# A nanobody on the strands of a bacterial gamma-glutamylcyclotransferase

The starting design was a 125-residue nanobody that sat against the strands of its target, a bacterial protein of the gamma-glutamylcyclotransferase family. Every structure and outcome described here was predicted by computation, and none was measured.

Target sequence: MPKVFVYGTLRKGESRSFLLTDCKFLGYAKAKGFLLYNVSSFPGMVPGEGEVIGEVYEIPESLLEKLDKVEDVPNLFRRELIEVVLEDGIGILAYVYLYNKKVDNKLLIPSGDWKDVSKF

Starting nanobody: QVQLVESGGGSVQAGGSLRLSCAASGKTSSIKVMGWFRQAPGKEREGVAALITSNGRTYYADSVKGRFTVSLDNAKNTVYLQMNSLKPEDTALYYCAALTDPSGAISKPEAYGYWGQGTQVTVSA

Folding the sequences together gives this model.
Amino acid sequence: MPKVFVYGTLRKGESRSFLLTDCKFLGYAKAKGFLLYNVSSFPGMVPGEGEVIGEVYEIPESLLEKLDKVEDVPNLFRRELIEVVLEDGIGILAYVYLYNKKVDNKLLIPSGDWKDVSKF
Amino acid sequence: QVQLVESGGGSVQAGGSLRLSCAASGKTSSIKVMGWFRQAPGKEREGVAALITSNGRTYYADSVKGRFTVSLDNAKNTVYLQMNSLKPEDTALYYCAALTDPSGAISKPEAYGYWGQGTQVTVSA
């Protein structure tokens, strides 16, 4: 079954988390070599010298195709395969939705963690 | 099934360069990762470099970062390892490996289902 690394609205407790309700949670993970930006009501992950915090789920291929539509692939996001590192230090392959539009450097999320932006 | 054939090994003086090649044949569309591993006498096989075939992203062991470059020629189904600034510590049998099932760790030999026979690299002081 495909694995997906989610870092924004699909994460536990976020607005789209319901899409992953029946999926196996594999753990928290980090994606090295990426930066996280606030875009508007959602984050954008792009290549760069940084680290992004997220969650890994095992999902059916039919749901992966649905997520492509939800993420407006290939216009707003593109789906790529990357290595992410689980909390136990094991590197695994997972799909991720990388942001395809320009980001504003002033909107960098320095921690790489969307949960820091959703707090008041 | 996938077959892998390495070439390009040999002997070189410290500071020199070598380019290894790994030609893949068979069900090459099933390959998710092309990896390079090495094994020195008396040591465990260790990951050197890896390339994800769908997007070209590369990963390197810390000991070779900045000196080694992995690349892929899709038209030839061939992955290369360019080794620069070679040190005697790089002396090893070098293996090409292919990963078709990404359920394991990308840096671990156990995750790779297909292996070449290896090509010897010897770096003299």
């Amino acid at each position: 079954m495909p694995k997906v690394f989610v870092y924004g609205t699909l994460r536990k407790g976020e607005s789209r988390s319901f899409l992953l309700t029946d999926c196996k949670f594999l753990g928290y993970a980090k994606a090295k070599g990426f930066l996280l930006y606030n875009v508007s009501s959602f984050p954008g992950m792009v290549p760069g010298e940084g680290e992004v915090i997220g969650e890994v789920y095992e999902i059916p291929e039919s749901l992966l195709e649905k997520l492509d539509k939800v993420e407006d692939v290939p216009n707003l996001f593109r789906r790529e395969l990357i290595e992410v590192v689980l909390e136990d230090g094991i590197g695994i392959l997972a799909y991720v939705y990388l942001y395809n539009k320009k980001v504003d450097n002033k909107l960098l999320i320095p921690s790489g963690d969307w949960k820091d932006v959703s707090k008041f | 099934q996938v077959q892998l054939v390495e070439s390009g090994g040999g002997s070189v003086q410290a500071g020199g360069s070598l380019r290894l090649s790994c030609a893949a044949s068979g069900k090459t569309s099933s390959i998710k990762v092309m990896g390079w591993f090495r094994q020195a006498p008396g040591k465990e096989r260790e990951g050197v470099a890896a390339l994800i075939t769908s997007n070209g992203r590369t990963y390197y062991a810390d000991s070779v970062k900045g000196r080694f470059t992995v690349s892929l020629d899709n038209a030839k189904n061939t992955v290369y390892l360019q080794m620069n600034s070679l040190k005697p510590e790089d002396t090893a049998l070098y293996y090409c490996a292919a990963l078709t099932d990404p359920s394991g760790a990308i840096s671990k030999p156990e995750a790779y289902g297909y292996w070449g026979q290896g090509t010897q690299v010897t770096v003299s002081a």

Residues are numbered sequentially along each chain, not by an antibody scheme. In the binder's CDR2, I52 lay against target L81, I82 and L93, and R57 against F34, while N55 and Y59 hydrogen-bonded to the backbone of L81 and E83, respectively. V33 of CDR1 and L99 and I106 of CDR3 gathered around target L93. Each candidate was built from, and compared with, the best design so far, called the reference.

## The surface around L81 and L93

The first candidate combined I52->W and Y59->K. The isoleucine had covered target L81, I82 and L93, and the tyrosine had both leaned on E83 and bonded to its backbone. The pair likely made the nanobody a looser binder than the reference. No reliable pose emerged, so either the added bulk at 52 or the loss of the tyrosine could have been responsible.

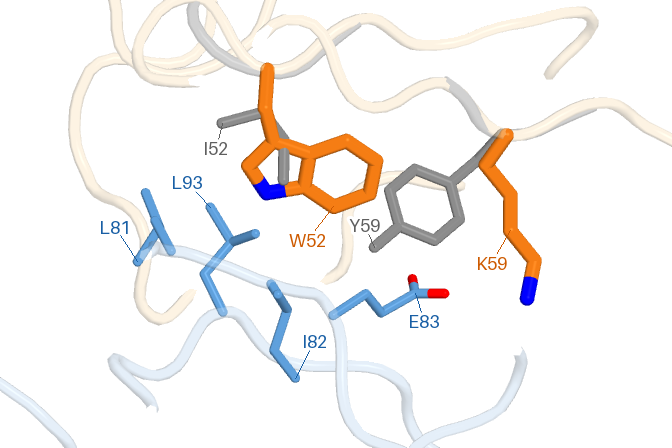
I52->W and Y59->K overlaid on the earlier pose near target L81, I82, E83 and L93, with old side chains in gray, new ones in orange and target residues in blue. Dashes in these pictures mark polar contacts in a single prediction; the description keeps to bonds found in a majority of the models.

L99->Y replaced a leucine that rested on target L93. If tested, this candidate was expected to come out behind the reference. Its position on the target was uncertain, and a long, rigid ring may have fitted less well than the leucine.

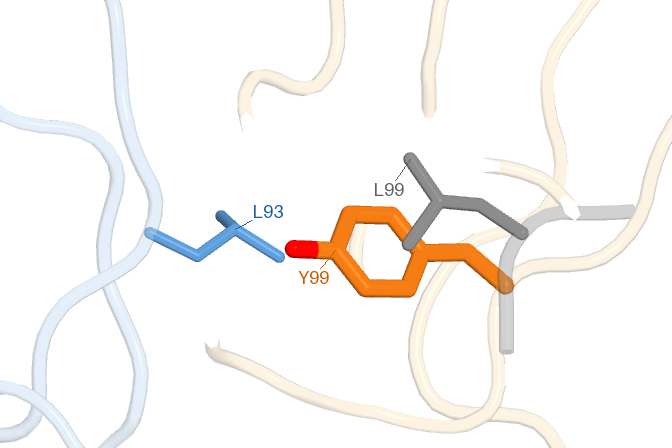
L99->Y beside target L93.

V33->I added a carbon to another side chain touching target L93. The mutation made predicted binding weaker. No dependable pose was found, and the contacts did not explain why so small a change mattered.

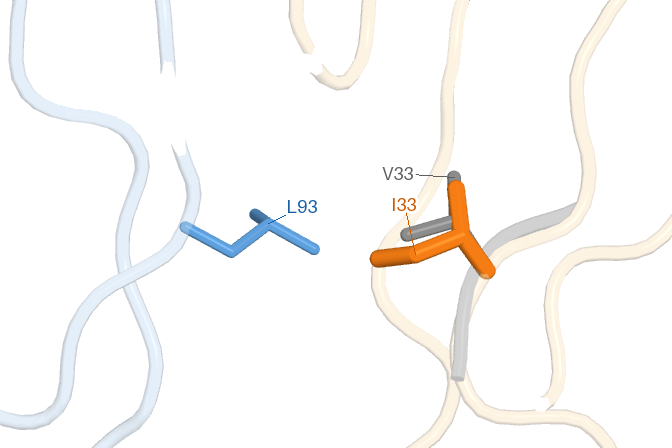
V33->I beside target L93.

## CDR3 alongside G91 and K3

A105->T and I106->L came together. The alanine had grazed target I90 and G91, and the isoleucine had lain across E83 and L93. Following these mutations, the nanobody was predicted to bind more strongly, and the candidate became the reference. T105 extended the light contact to I92, while L106 kept the same partners. Threonine's added reach or leucine's different branching may have improved the fit, but their contributions could not be separated.

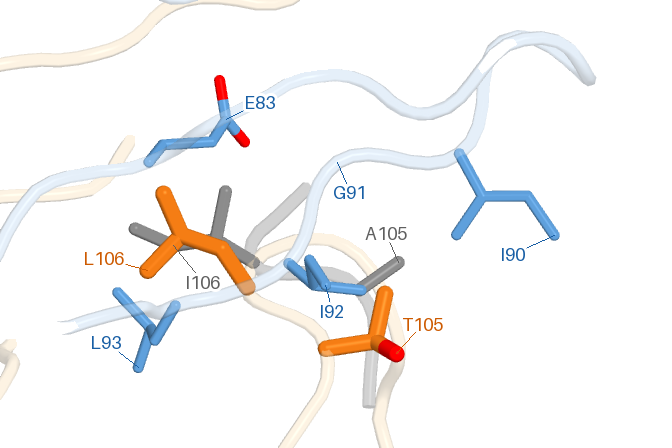
A105->T and I106->L with target E83, I90, G91, I92 and L93.

S103->D put a negative charge where serine had brushed target M1 and K3. It likely left the binder neither tighter nor looser, and was not kept. The aspartate did form a salt bridge with K3, but the attraction may only have repaid the cost of drawing both charges out of water.

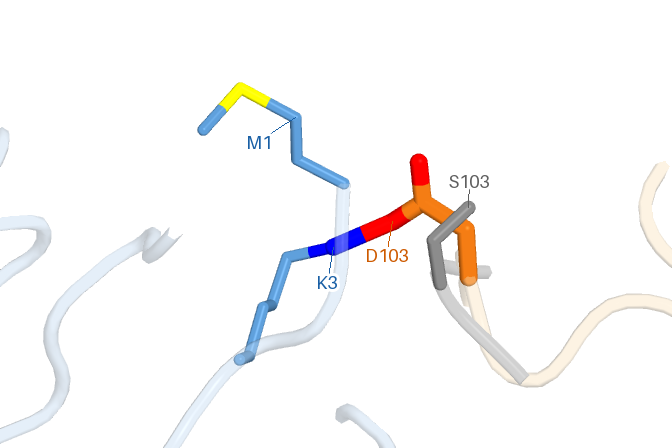
S103->D near target M1 and K3.

## Side chains facing I82, E83 and L93

I52->Y changed a residue that, in the reference, rested on target L81 and I82. In a test, this candidate was expected to fall far behind. It could not be placed with confidence. Together with the earlier tryptophan, this suggested that the site suited a compact aliphatic side chain better than an aromatic one.

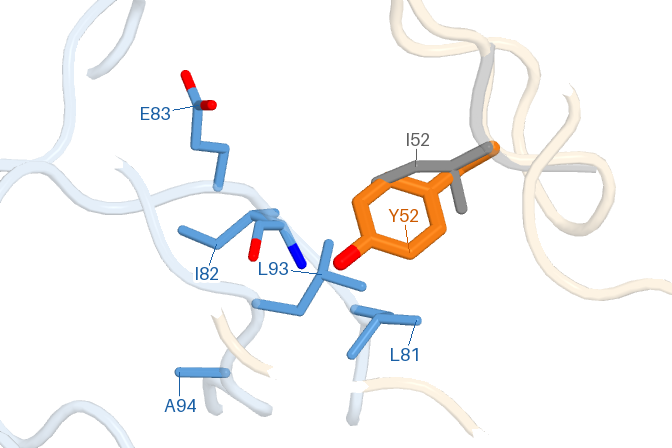
I52->Y overlaid on the earlier pose, with target L81, I82, E83, L93 and A94.

V33->F enlarged a valine that now only skimmed target L93. It made predicted binding much weaker and left the pose unresolved. Since isoleucine had also fared poorly, the position may have had little spare room, perhaps because of neighbors within the nanobody.

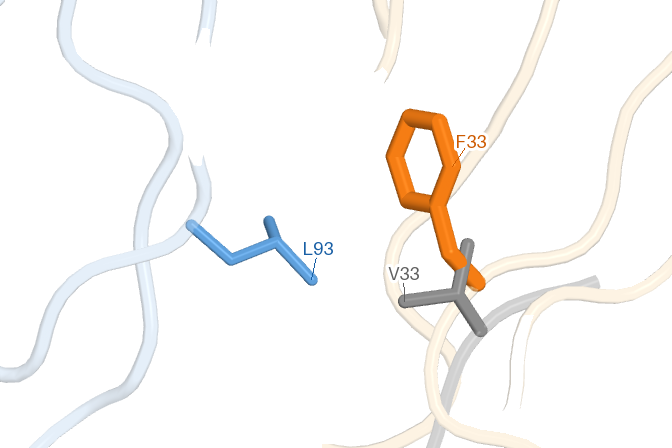
V33->F beside target L93.

Y59->F and L99->T altered the tyrosine bonded to the backbone of target E83 and the leucine resting on L93. Following both, the nanobody was predicted to bind far more weakly. No trustworthy pose remained. Phenylalanine lacks tyrosine's hydrogen-bonding hydroxyl, and threonine offers less nonpolar surface than leucine, so either loss could have contributed.

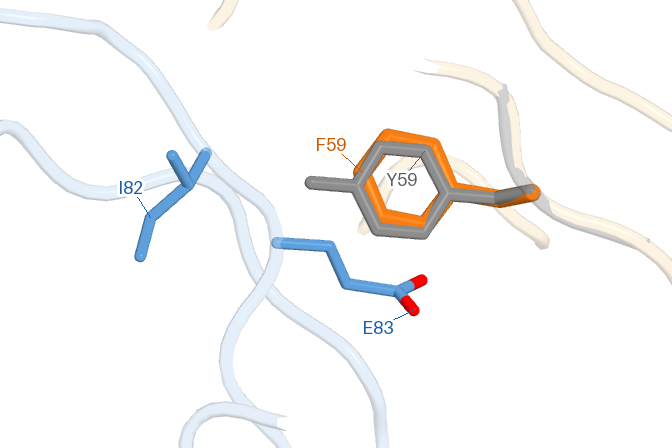
Y59->F overlaid on the earlier pose beside target I82 and E83.

## The CDR3 loop from 102 to 106

T105->Q and L106->V replaced a threonine in light contact with target I90, G91 and I92, and a leucine lying on E83 and L93. The pair likely made a looser binder than the reference. Q105 pressed more fully on I90 and G91, and V106 kept the leucine's partners, but the backbone hydrogen bond between binder G104 and target L93 disappeared. The loop may have shifted, trading backbone pairing for less useful side-chain contact.

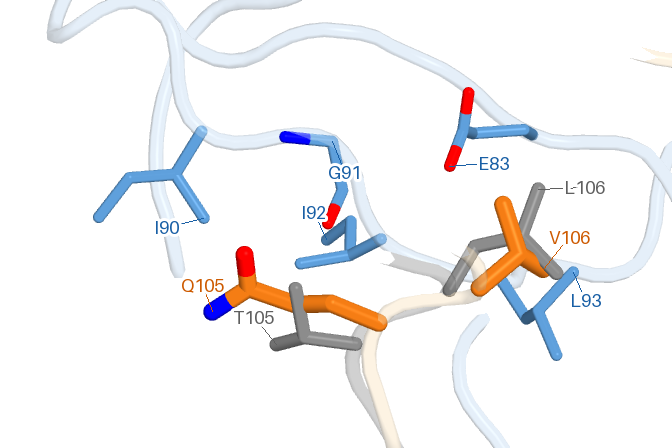
T105->Q and L106->V with target E83, I90, G91, I92 and L93.

T105->P changed only the threonine beside target I90, G91 and I92. If tested, it was expected to finish well behind the reference. No reliable pose was obtained. Proline restricts the backbone and has no amide hydrogen, which plausibly disturbed a loop running so close to a target strand.

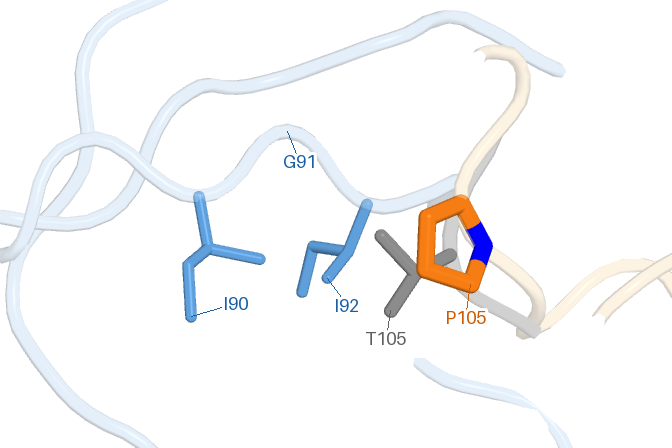
T105->P near target I90, G91 and I92.

P102->M and S103->L replaced a proline set against target L81 and the serine near M1 and K3. Together they made predicted binding weaker. The binding mode became uncertain. Removing the proline may have loosened the loop, or leucine may have been a poor neighbor for the charged K3.

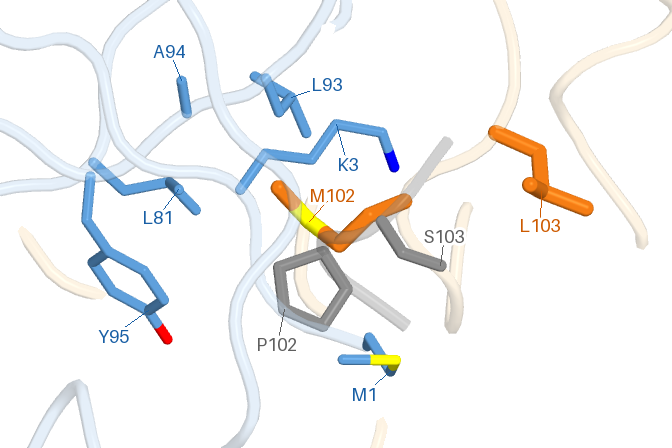
P102->M and S103->L with target M1, K3, L81, L93, A94 and Y95.

## F34 and the acidic residues E80 and E83

R57->F exchanged an arginine that lay against target F34. Following this mutation, the nanobody was predicted to bind more strongly, and the candidate became the reference. The phenylalanine kept F34 and also reached P47, I82 and L98. These residues form a nonpolar patch, which a broad, uncharged ring probably covered better than a flexible, charged chain.

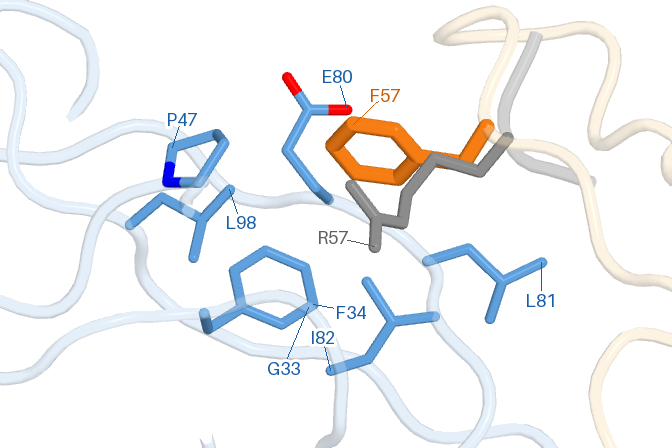
R57->F with target G33, F34, P47, E80, L81, I82 and L98.

S107->R lengthened a serine that had no consistent contact with the target. It likely made the binder tighter, and was carried forward into the reference. The arginine lay along target E83 and formed a salt bridge with it. Unlike the aspartate at 103, it supplied packing as well as an opposite charge, which may explain the different result.

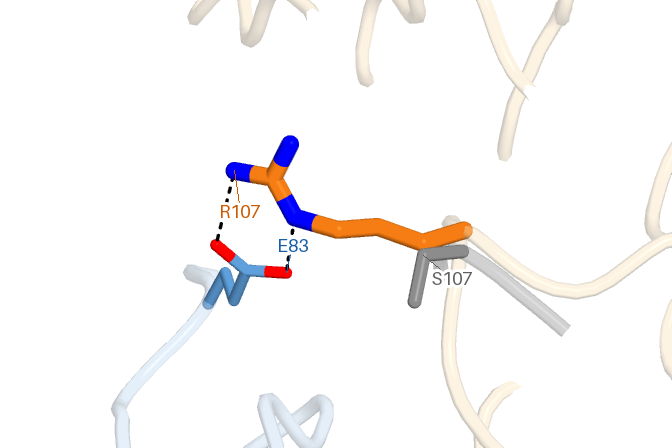
S107->R beside target E83.

S54->G removed a side chain that just reached target E80. In a test, it was expected to come out about level with the reference, which therefore stayed unchanged. Glycine made no lasting contact, suggesting that the serine's touch had been worth little.

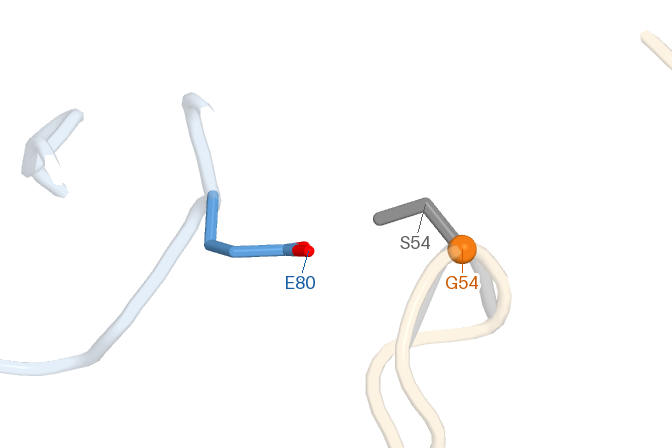
S54->G near target E80.

Y59->E replaced the tyrosine that rested on target E83 and bonded to its backbone. It made predicted binding far weaker. The glutamate still touched E83 but lost the hydrogen bond and brought two negative charges together. Binder T105 also lost its hydrogen bond to the backbone of target G91. Repulsion probably compounded the loss of the tyrosine.

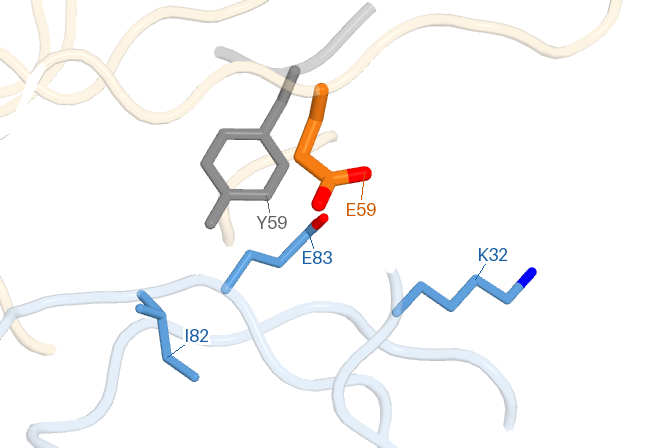
Y59->E with target K32, I82 and E83.

Y59->P removed the same ring and hydroxyl from target E83 without adding a charge. Following it, the nanobody was predicted to bind much less strongly. Proline touched E83 but made no hydrogen bond, and the bonds from binder G104 and T105 to the backbone of target L93 and G91 both vanished. The tyrosine thus appeared to help hold CDR3 in place on the target, although proline may also have distorted the nanobody's own backbone.

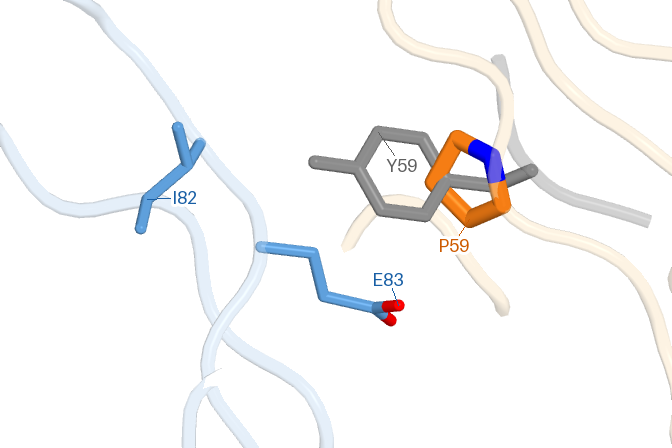
Y59->P beside target I82 and E83.

F57->L and Y59->W changed the phenylalanine spanning target F34, P47, I82 and L98, along with the tyrosine at E83. The pair likely made a looser binder than the reference. L57 retained only I82, and W59 merely grazed E83, without the backbone bond. Both positions lost contact, so neither mutation could be blamed alone.

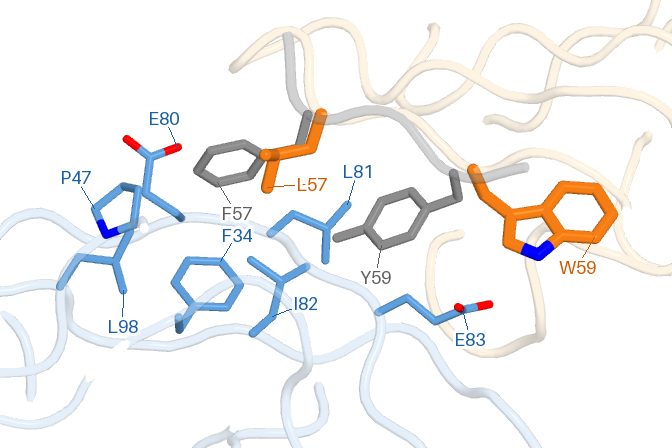
F57->L and Y59->W with target F34, P47, E80, L81, I82, E83 and L98.

## The interface as a whole

The best design carried R57->F, A105->T, I106->L and S107->R. It was predicted to bind far better than the starting nanobody, with a confidently modelled interface.

Final nanobody: QVQLVESGGGSVQAGGSLRLSCAASGKTSSIKVMGWFRQAPGKEREGVAALITSNGFTYYADSVKGRFTVSLDNAKNTVYLQMNSLKPEDTALYYCAALTDPSGTLRKPEAYGYWGQGTQVTVSA

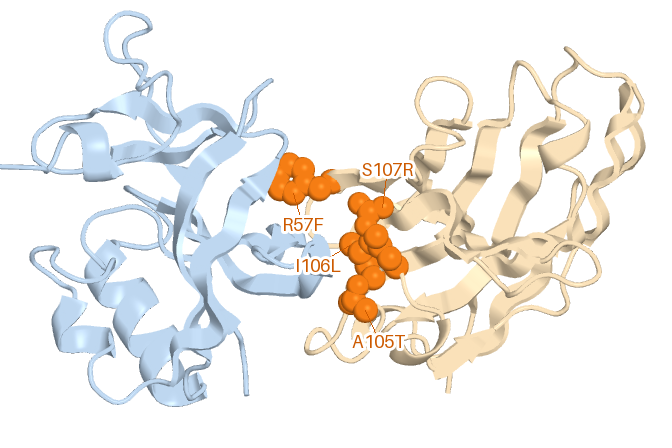
The final complex, with the target in pale blue, the binder in pale orange and side chains that differ from the start as orange spheres.

The predictions favored a binder that joined nonpolar packing to hydrogen bonds with the target's backbone. I52 and P102 covered target L81, with I52 also reaching I82, while L99 and L106 met L93 and the ring of F57 spanned the patch around F34. Binder N55, Y59, G104 and T105 bonded to the backbone of target L81, E83, L93 and G91, respectively. N55 also bonded to E80, and S103 to K3. Target E83 was best served by tyrosine at 59, which every candidate lacking it underperformed, and by a long, positive side chain at 107.

The predictions disfavored side chains larger than valine at 33, aromatic rings at 52 and 99, a negative charge facing E83, proline at 59 or 105, and changes that broke the pairing of G104 with target L93. Aspartate at 103 and glycine at 54 made little computed difference.